# A Three-Helix Minibinder on a Recombinase Family Protein

The target is a recombinase family protein from an uncultured *Oscillibacter* species; the sequence shown may be a single domain of it. The binder is a 78-residue minibinder.

Target sequence: MMNRQFEQITAIYIRIGSGKYDMETAISQQKTALSEYAQGHGLTNIRIYSDCGFSAFDDTRPAFVKLETDIRSGKVAVLILFDLTRLSRDYIIISEWIEKFLPRHHVGLYSIKEQITPDRPITLALPIAALFGGGR

Starting design: SFREEAKEIAKEADALDDMDDIKDEIKQIEKIIKKVEKLIKKIKKEGTPDDSHLIFFLRLHLFFLKRELRELKEAAKQ

Computed backbone of the complex, before any changes:
């Protein structure tokens, strides 16, 4: 397809809720941390998608909607998150993205806090204790 | 159903973004953690093998909540 001949995007998605204090500092810190993470993994063609002051359940998040559209269009090769809750607090939605949507569109996932990479999926990235209650 | 119970808990967790008092947020997260732990135990007792996928994601939710709680408690010391 013609779009696959063009440089694909390394997408960074950031979301900050509306009730958090010091939102400007939080977004700046995440932009810096995520950009440094991408550079450390040799990822290029970075595009930042950010939603400031939006709930994870808001279907109209403008940057999230654009990110989803760009993924469906085949423009995105990689998605980078600070942690999975940036995507959603509804783990059914997280599951759909990790297990179906991203793999279907050939998008590699990085999530810093969970130490997820395309080669280290969520079931291998998180400690067994964290996945099974921590105090077995 | 267990999925409906899990979704209601996720909605409670989303409401944390609307809170502007760190001490109230800590209390609410501690409450939500207990609800997730209780639901996991209920599913392990009354569920079927098909529910193992839901338990995995409830434990993921629990991991996020506990991490967020630690971060809020640290911030509240300042």
């Amino acid at each position: 397809m013609m779009n696959r001949q063009f440089e694909q995007i390394t997408a960074i998605y950031i979301r900050i809720g509306s009730g958090k204090y010091d939102m400007e500092t939080a977004i700046s810190q995440q932009k810096t941390a995520l950009s440094e993470y991408a550079q450390g993994h040799g990822l290029t063609n970075i595009r930042i998608y950010s939603d400031c002051g939006f709930s994870a359940f808001d279907d109209t998040r403008p940057a999230f909607v654009k990110l989803e559209t760009d993924i469906r269009s085949g423009k995105v090769a990689v998605l980078i998150l600070f942690d999975l809750t940036r995507l959603s607090r509804d783990y059914i939605i997280i599951s759909e993205w990790i297990e179906k949507f991203l793999p279907r569109h050939h998008v590699g996932l990085y999530s810093i806090k969970e130490q997820i990479t395309p080669d280290r999926p969520i079931t291998l990235a998180l400690p067994i204790a964290a996945l099974f209650g921590g105090g077995r | 159903s267990f999925r409906e119970e899990a979704k209601e808990i996720a909605k409670e967790a989303d409401a944390l973004d609307d809170m502007d008092d760190i001490k109230d947020e800590i209390k609410q997260i501690e409450k939500i953690i207990k609800k997730v732990e209780k639901l996991i135990k209920k599913i392990k007792k009354e569920g079927t093998p098909d529910d193992s996928h839901l338990i995995f994601f409830l434990r993921l939710h629990l991991f996020f909540l506990k991490r967020e709680l630690r971060e809020l408690k640290e911030a509240a010391k300042q």

Structures and outcomes here are computed, not measured: each verdict on binding reflects how favorably a structure prediction model judges the interface.

In the starting model, binder helices 1 and 3 do most of the touching. Helix 1 runs past target loop residues S55, A56 and F57, and its D17 forms salt bridges with target R15 and R89. Helix 3 lays F57, L58 and H61 against target Y91, while R67, E68 and E71 pair with charged target residues. Helix 2 adds a salt bridge from E25 to target K20.

Each step below tests replacements in the binder against the parent sequence, meaning the best design so far.

## D17H

Q: D17, on helix 1, forms salt bridges with target R15 and R89. What happens when histidine takes its place?

A: The replacement is predicted to impair binding, so D17 stays in the parent sequence. The model no longer places the binder with confidence, leaving no new contacts to read. A likely reason is charge: aspartate is negative beside two arginines, and histidine doesn't supply that negative charge.

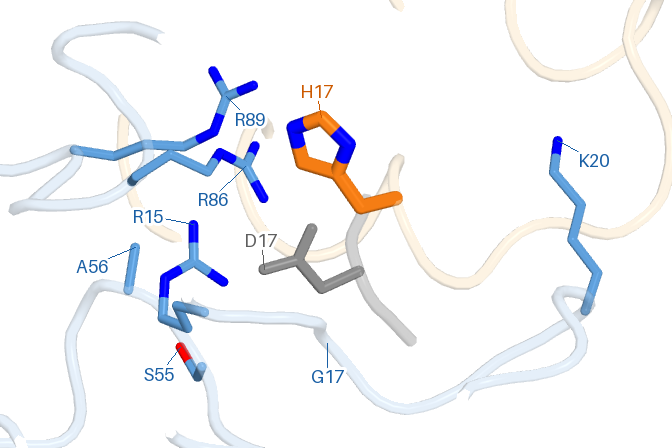
D17H in close-up, with the old side chain gray, the new one orange, and target residues including R15, R86 and R89 blue. The close-ups each come from a single predicted structure, whose polar contacts are dashed; a bond that most other predictions lack is treated as absent in the text.

## R59M

Q: R59, on helix 3, lies against target F132 with its positive charge near that of target R136. Does uncharged methionine change the outlook?

A: By the model, binding is about as likely as before, and the parent sequence is unchanged. M59 still rests on F132. Relief from the like charge may be offset by contacts lost elsewhere, including the salt bridge between binder R67 and target E114.

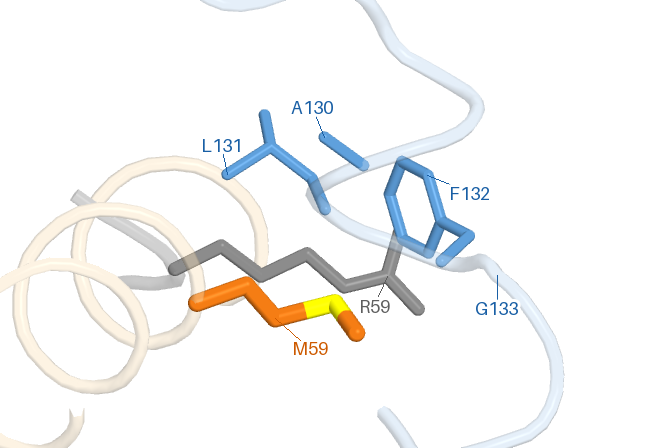
R59M in close-up beside target residues A130, L131 and F132.

## I22L

Q: I22, on helix 2, has no steady contact with the target. What does leucine do there?

A: Predicted affinity is essentially level, and I22 remains. L22 has no steady target contact either. Swapping one greasy side chain for another of equal size, away from the interface, would be expected to matter little.

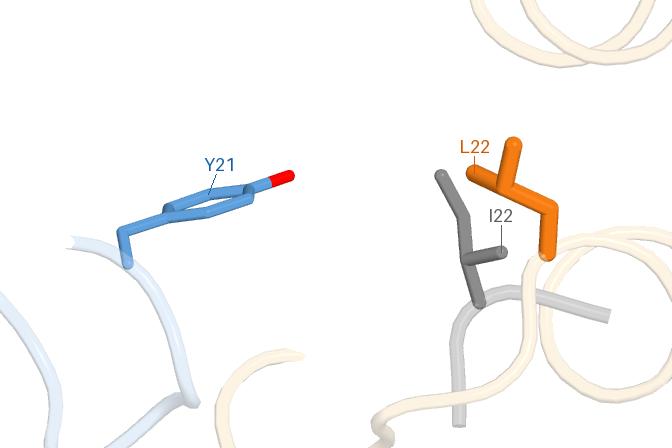
I22L in close-up, with target residue Y21 drawn.

## A6Y

Q: A6, on helix 1, offers only a small methyl group to target Y91. What if tyrosine stands there?

A: This design is predicted to bind much more tightly, and A6Y joins the parent sequence. Y6 hydrogen-bonds to target D90 and to the backbone of Y91 and I92, and lies against D90 and I92. Tyrosine probably helps by combining an aromatic ring with a polar hydroxyl, neither of which alanine has.

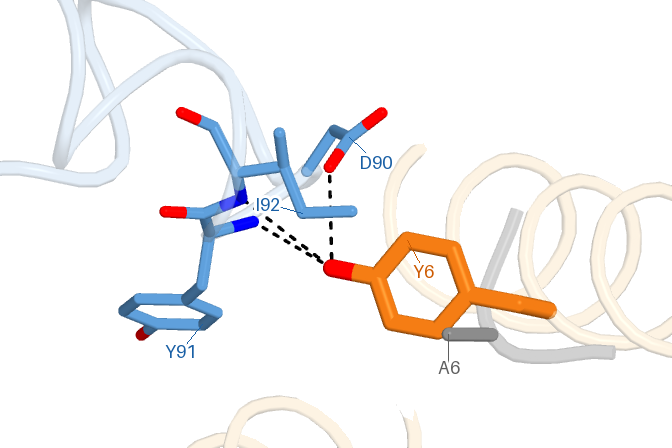
A6Y in close-up with target residues D90, Y91 and I92.

## Y6R, D14Y and L16D

Q: Three helix 1 residues change together. Y6 has the contacts just described; D14 hydrogen-bonds to target S55 and the backbone of A56, and lies against F57 and R89; L16 only grazes R89. How do arginine, tyrosine and aspartate fare in their places?

A: The trio is expected to reduce affinity severely, and none of it is kept. The model finds no dependable placement for the new side chains. Losing the Y6 and D14 contacts together may explain much of the drop, but the step can't divide the blame.

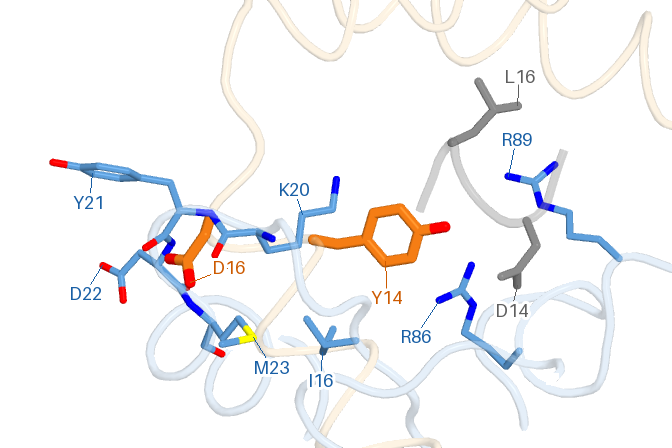
D14Y and L16D in close-up, laid onto the earlier design's pose, with target residues including K20, R86 and R89.

## D14N

Q: Now D14 changes alone, to asparagine, which is similar in size but uncharged. Do its hydrogen bonds to target S55 and the A56 backbone survive?

A: They don't, and the design is less likely to bind, by the model; D14 stays. N14 instead hydrogen-bonds to the backbone of target R89 while touching A56, F57 and R89. Asparagine gives up the negative charge without adding bulk, which may be why the exchange doesn't pay.

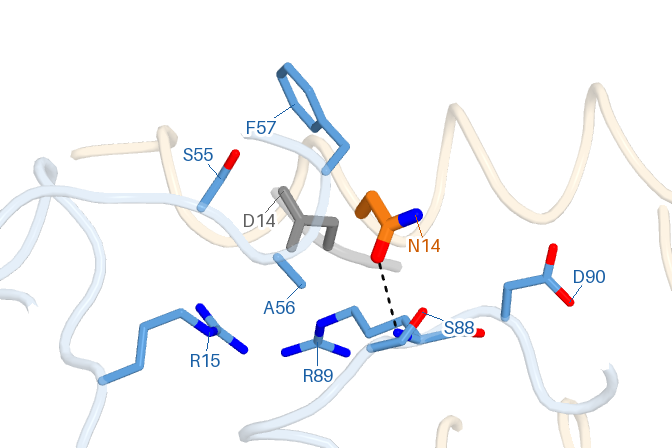
D14N in close-up with target residues including S55, A56, F57 and R89.

## Y6F, F56Y and F64W

Q: Three aromatic residues become other aromatics. Y6 holds target D90, Y91 and I92; F56, on helix 3, lies against L131 and F132; F64, also on helix 3, meets Y91 and E114. Is aromatic character enough?

A: The combination is expected to hurt badly, and the parent sequence keeps all three originals. The whole pose shifts. F6 touches only target Y91, Y56 moves to L126, and W64 reaches L84, T85 and I94 while hydrogen-bonding to E114. Phenylalanine's missing hydroxyl is one plausible cost, though the effects can't be separated.

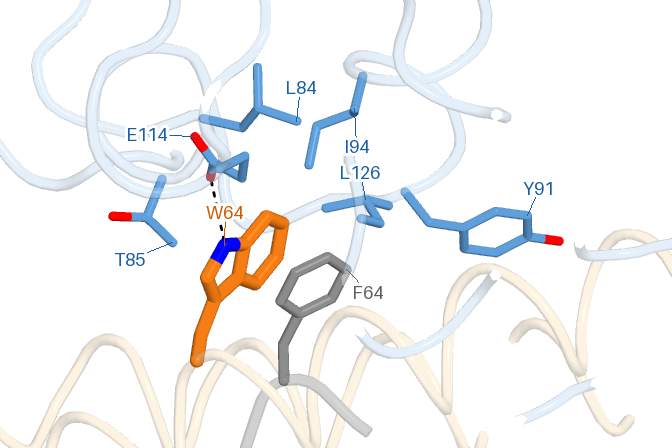
F64W in close-up with target residues including L84, T85, I94 and E114.

## D14W, F56P and F57Y

Q: D14 bonds to target S55 and A56, F56 rests on L131 and F132, and F57 on Y91, I92 and S95. What follows when they become tryptophan, proline and tyrosine?

A: The set is predicted to improve binding, a plain gain, and all three replacements enter the parent sequence. W14 spreads over target R15, A56, R61, L87, S88 and R89. P56 has no steady contact, while Y57 keeps the neighbors F57 had. Tryptophan's broad surface may contribute, but no single replacement can claim the credit.

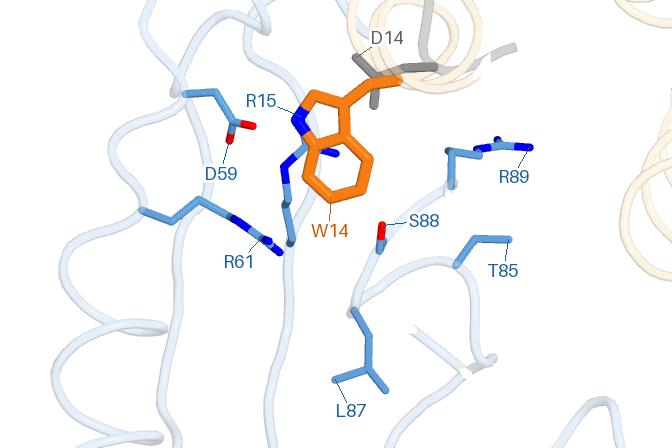
D14W in close-up with target residues including R15, R61, L87 and R89.

## R59Q

Q: R59 now has only a slight contact with target F132. Does glutamine, polar but uncharged, do any better?

A: The model sees no real difference, so R59 stays. Q59 has no steady target contact, and binder R67 no longer lies against target K113. So slight a contact probably had little to lose.

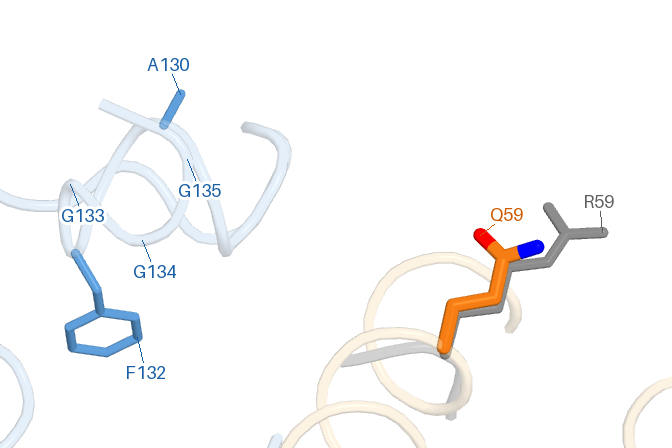
R59Q in close-up near target residues A130, F132 and G133.

## R59N

Q: The same R59, with its light touch on target F132, becomes the shorter asparagine. Does length matter here?

A: Apparently not: predicted binding holds steady, and the parent sequence is retained. N59 also makes only slight contact with F132. The position seems to sit at the margin of the interface, where side-chain length has little effect.

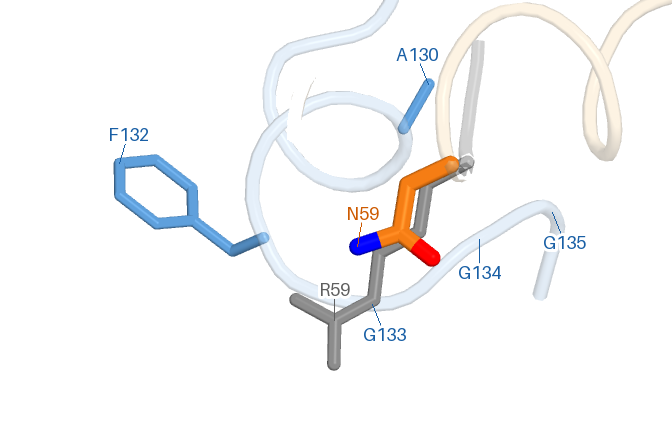
R59N in close-up near target residues A130, F132 and G134.

## D18Y

Q: D18, on helix 1, hydrogen-bonds to target S55 and to the backbone of target S18 and A56. What if a tyrosine replaces it?

A: The computed outlook is nearly the same, and D18 is kept. Y18 lies against target G17, F54, S55 and A56, but the hydrogen bonds go. Added aromatic contact may roughly compensate for lost polar contact.

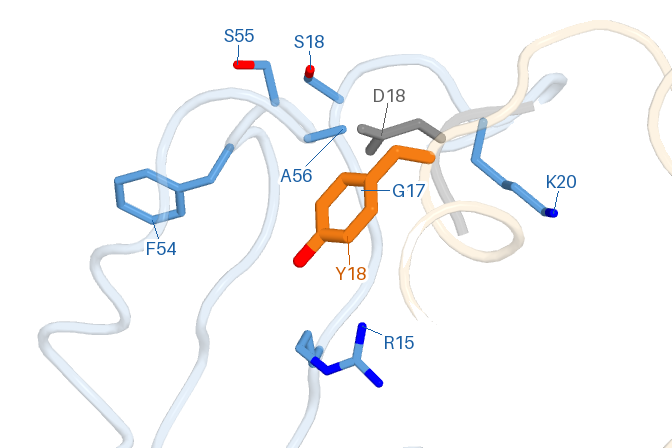
D18Y in close-up with target residues including G17, F54, S55 and A56.

## D18E

Q: Glutamate keeps the negative charge of D18 but is longer. Can it replace the bonds to target S18, S55 and A56?

A: It doesn't recover them, yet predicted affinity stays about even, and D18 remains. E18 touches only S55. Binder Y6 regains hydrogen bonds to target D90 and the I92 backbone, while R3 loses its salt bridge with D90. These small trades may cancel.

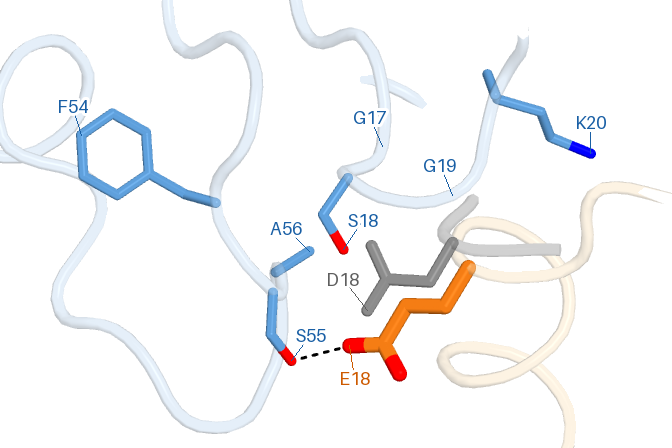
D18E in close-up with target residues including S18, S55 and A56.

## L16V, M19R and L72N

Q: L16 makes slight contact with target K20 and R89, M19 with G19 and K20, and L72, on helix 3, with nothing steady. What do valine, arginine and asparagine bring?

A: Together they are expected neither to help nor to hurt noticeably, and none is carried forward. None of the new residues has a steady target contact. The old ones contributed little at the interface, which fits the flat result.

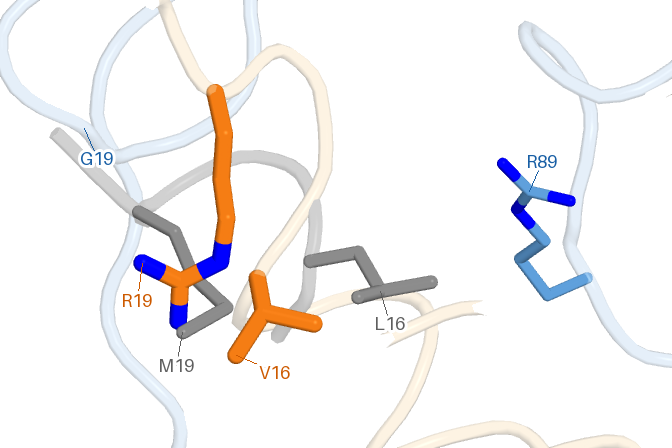
L16V and M19R in close-up with target residues G19 and R89.

## R59T

Q: Threonine is smaller than arginine and uncharged. Does R59, still only brushing target F132, miss its bulk?

A: Binding is predicted to be much the same, and R59 stays in the parent sequence. T59 makes no steady target contact. As with the other residues tried here, the position appears to tolerate changes in size and charge.

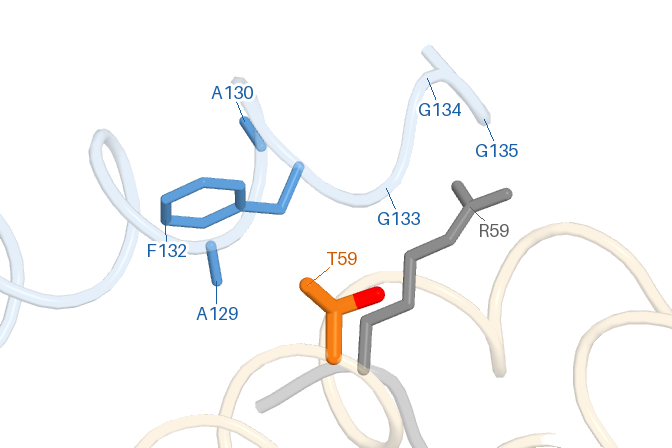
R59T in close-up near target residues A130, F132 and G133.

## A10W, L60Y and F63L

Q: A10 lies against target D90, L60 against Y91, and F63 has no steady contact. What comes of installing tryptophan, tyrosine and leucine?

A: The trio is predicted to bind far more weakly, and all three are dropped. Yet contacts multiply: W10 hydrogen-bonds to D90, Y60 reaches Y91, L124, I128 and L131, and L63 meets I128 and F132. The contact list doesn't explain the loss; more contacts needn't mean a better predicted interface.

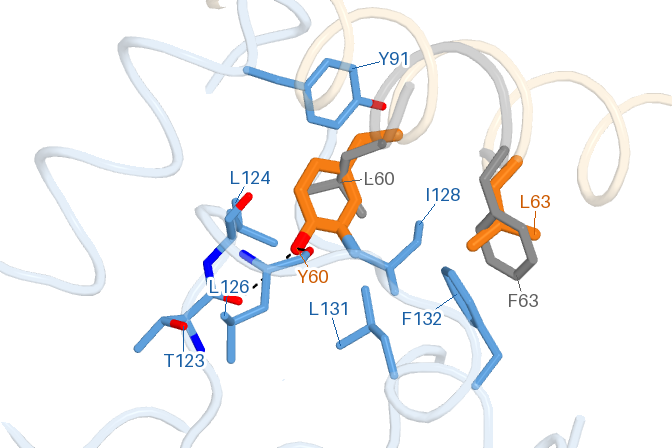
L60Y and F63L in close-up with target residues including Y91, L124, I128 and F132.

## D18A

Q: Alanine strips D18 of its charge and of its hydrogen bonds to target S18, S55 and A56. How much does that cost?

A: Very little, by the model: binding looks about equally likely, and D18 stays. A18 touches only target F57. Since tyrosine, glutamate and alanine all give similar results, D18's polar contacts seem dispensable in this setting.

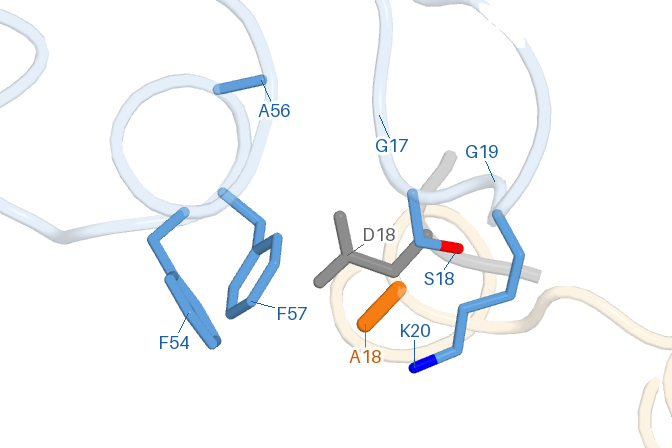
D18A in close-up with target residues including S18, A56 and F57.

## Y6W

Q: Y6 lies against target D90 and I92 and hydrogen-bonds to the backbone of Y91. Can the larger aromatic tryptophan stand in?

A: It is expected to reduce affinity sharply, so Y6 is retained. W6 still lies against D90 and Y91, but the hydrogen bond is gone, as is one from binder H61 to the R89 backbone. Bulk and aromaticity alone don't seem sufficient; tyrosine's hydroxyl probably matters.

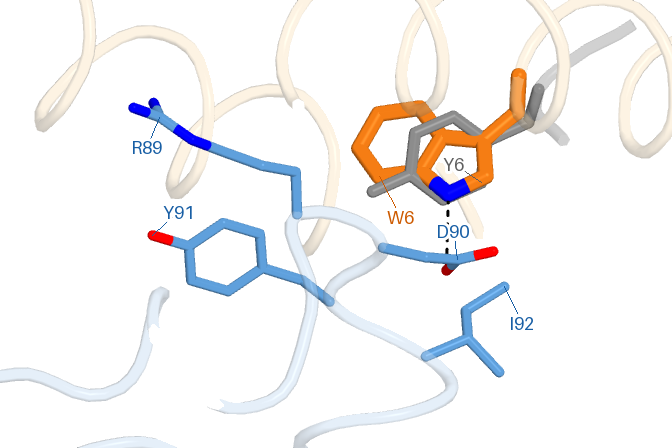
Y6W in close-up with target residues R89, D90, Y91 and I92.

## F64R

Q: F64 rests on target Y91 and E114. What happens when the ring gives way to a long, positive arginine?

A: The prediction barely moves, and F64 remains. R64 forms a salt bridge with target D83 and a hydrogen bond with T85, but sits near the positive charges of R89 and K113. Attraction and repulsion may largely balance.

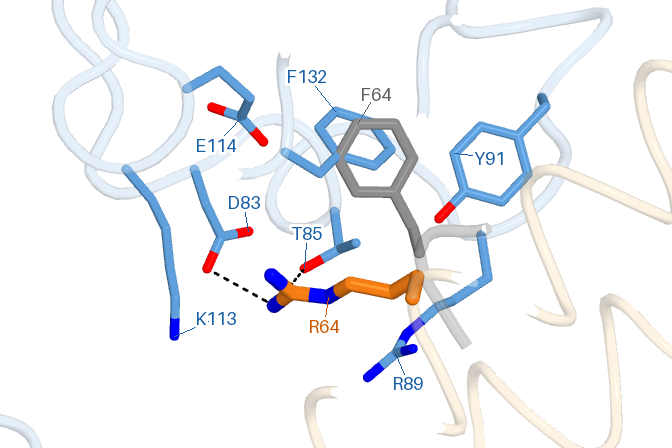
F64R in close-up with target residues including D83, T85, R89 and K113.

## A10S

Q: A10 lies against target D90. Serine adds just one hydroxyl; is that enough to notice?

A: It is: the design is more likely to bind, by the model, and A10S enters the parent sequence. S10 still lies against D90, with no new hydrogen bond of its own. Y6 regains bonds to D90 and the I92 backbone, but the same return brought no gain with D18E or D18A. The contacts therefore leave the improvement unexplained.

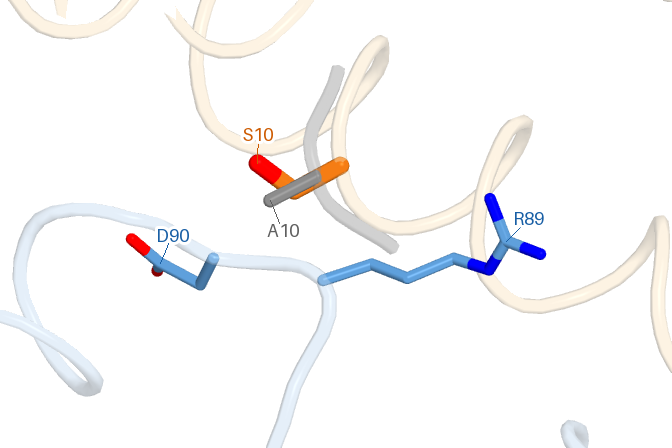
A10S in close-up with target residues R89 and D90.

## The overall best design

The parent sequence now carries A6Y, A10S, D14W, F56P and F57Y. It is the best design overall, predicted to bind far more tightly than the starting one.

Final design: SFREEYKEISKEAWALDDMDDIKDEIKQIEKIIKKVEKLIKKIKKEGTPDDSHLIPYLRLHLFFLKRELRELKEAAKQ

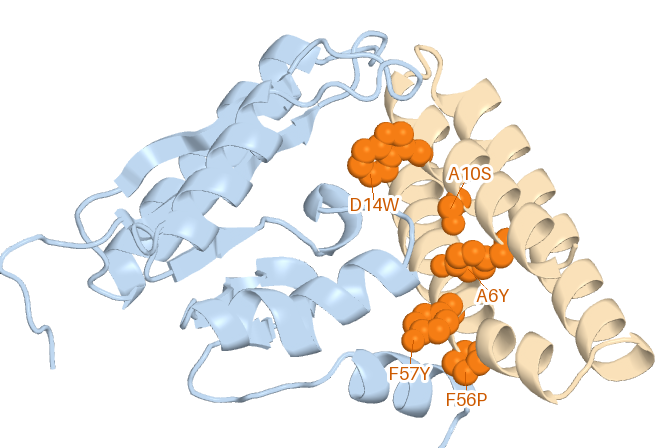
The whole final complex, with the target pale blue, the binder pale orange, and side chains that differ from the start shown as orange spheres.

## What this target wants from a binder

The predictions favor a tyrosine at binder position 6, facing target D90, Y91 and I92. Alanine and tryptophan there each fare much worse in direct comparisons; arginine and phenylalanine also appear in poor designs, but alongside other changes. The position seems to want both a ring and a hydroxyl.

At position 10, close to D90, small serine is favored over alanine. Tryptophan appears only in a poor combination, so caution about bulk there is tentative.

Position 14 faces target R15, A56 and R89. Aspartate is preferred to asparagine, and tryptophan does well alongside F56P and F57Y, though its own share is unknown. Position 17 favors a negative charge near target R15, R86 and R89; histidine is worse.

On helix 3, Y57, L60 and H61 gather around target Y91, while R67, E68 and E71 pair with E114, R89 and K113. These charged residues were never replaced, so keeping them is sensible but untested. F64 tolerates arginine.

Positions 18 and 59 accept varied side chains with little predicted change, making them poor places to seek large gains. Above all, avoid sacrificing Y6 or the negative charge at D17, and avoid judging a replacement by its number of contacts alone.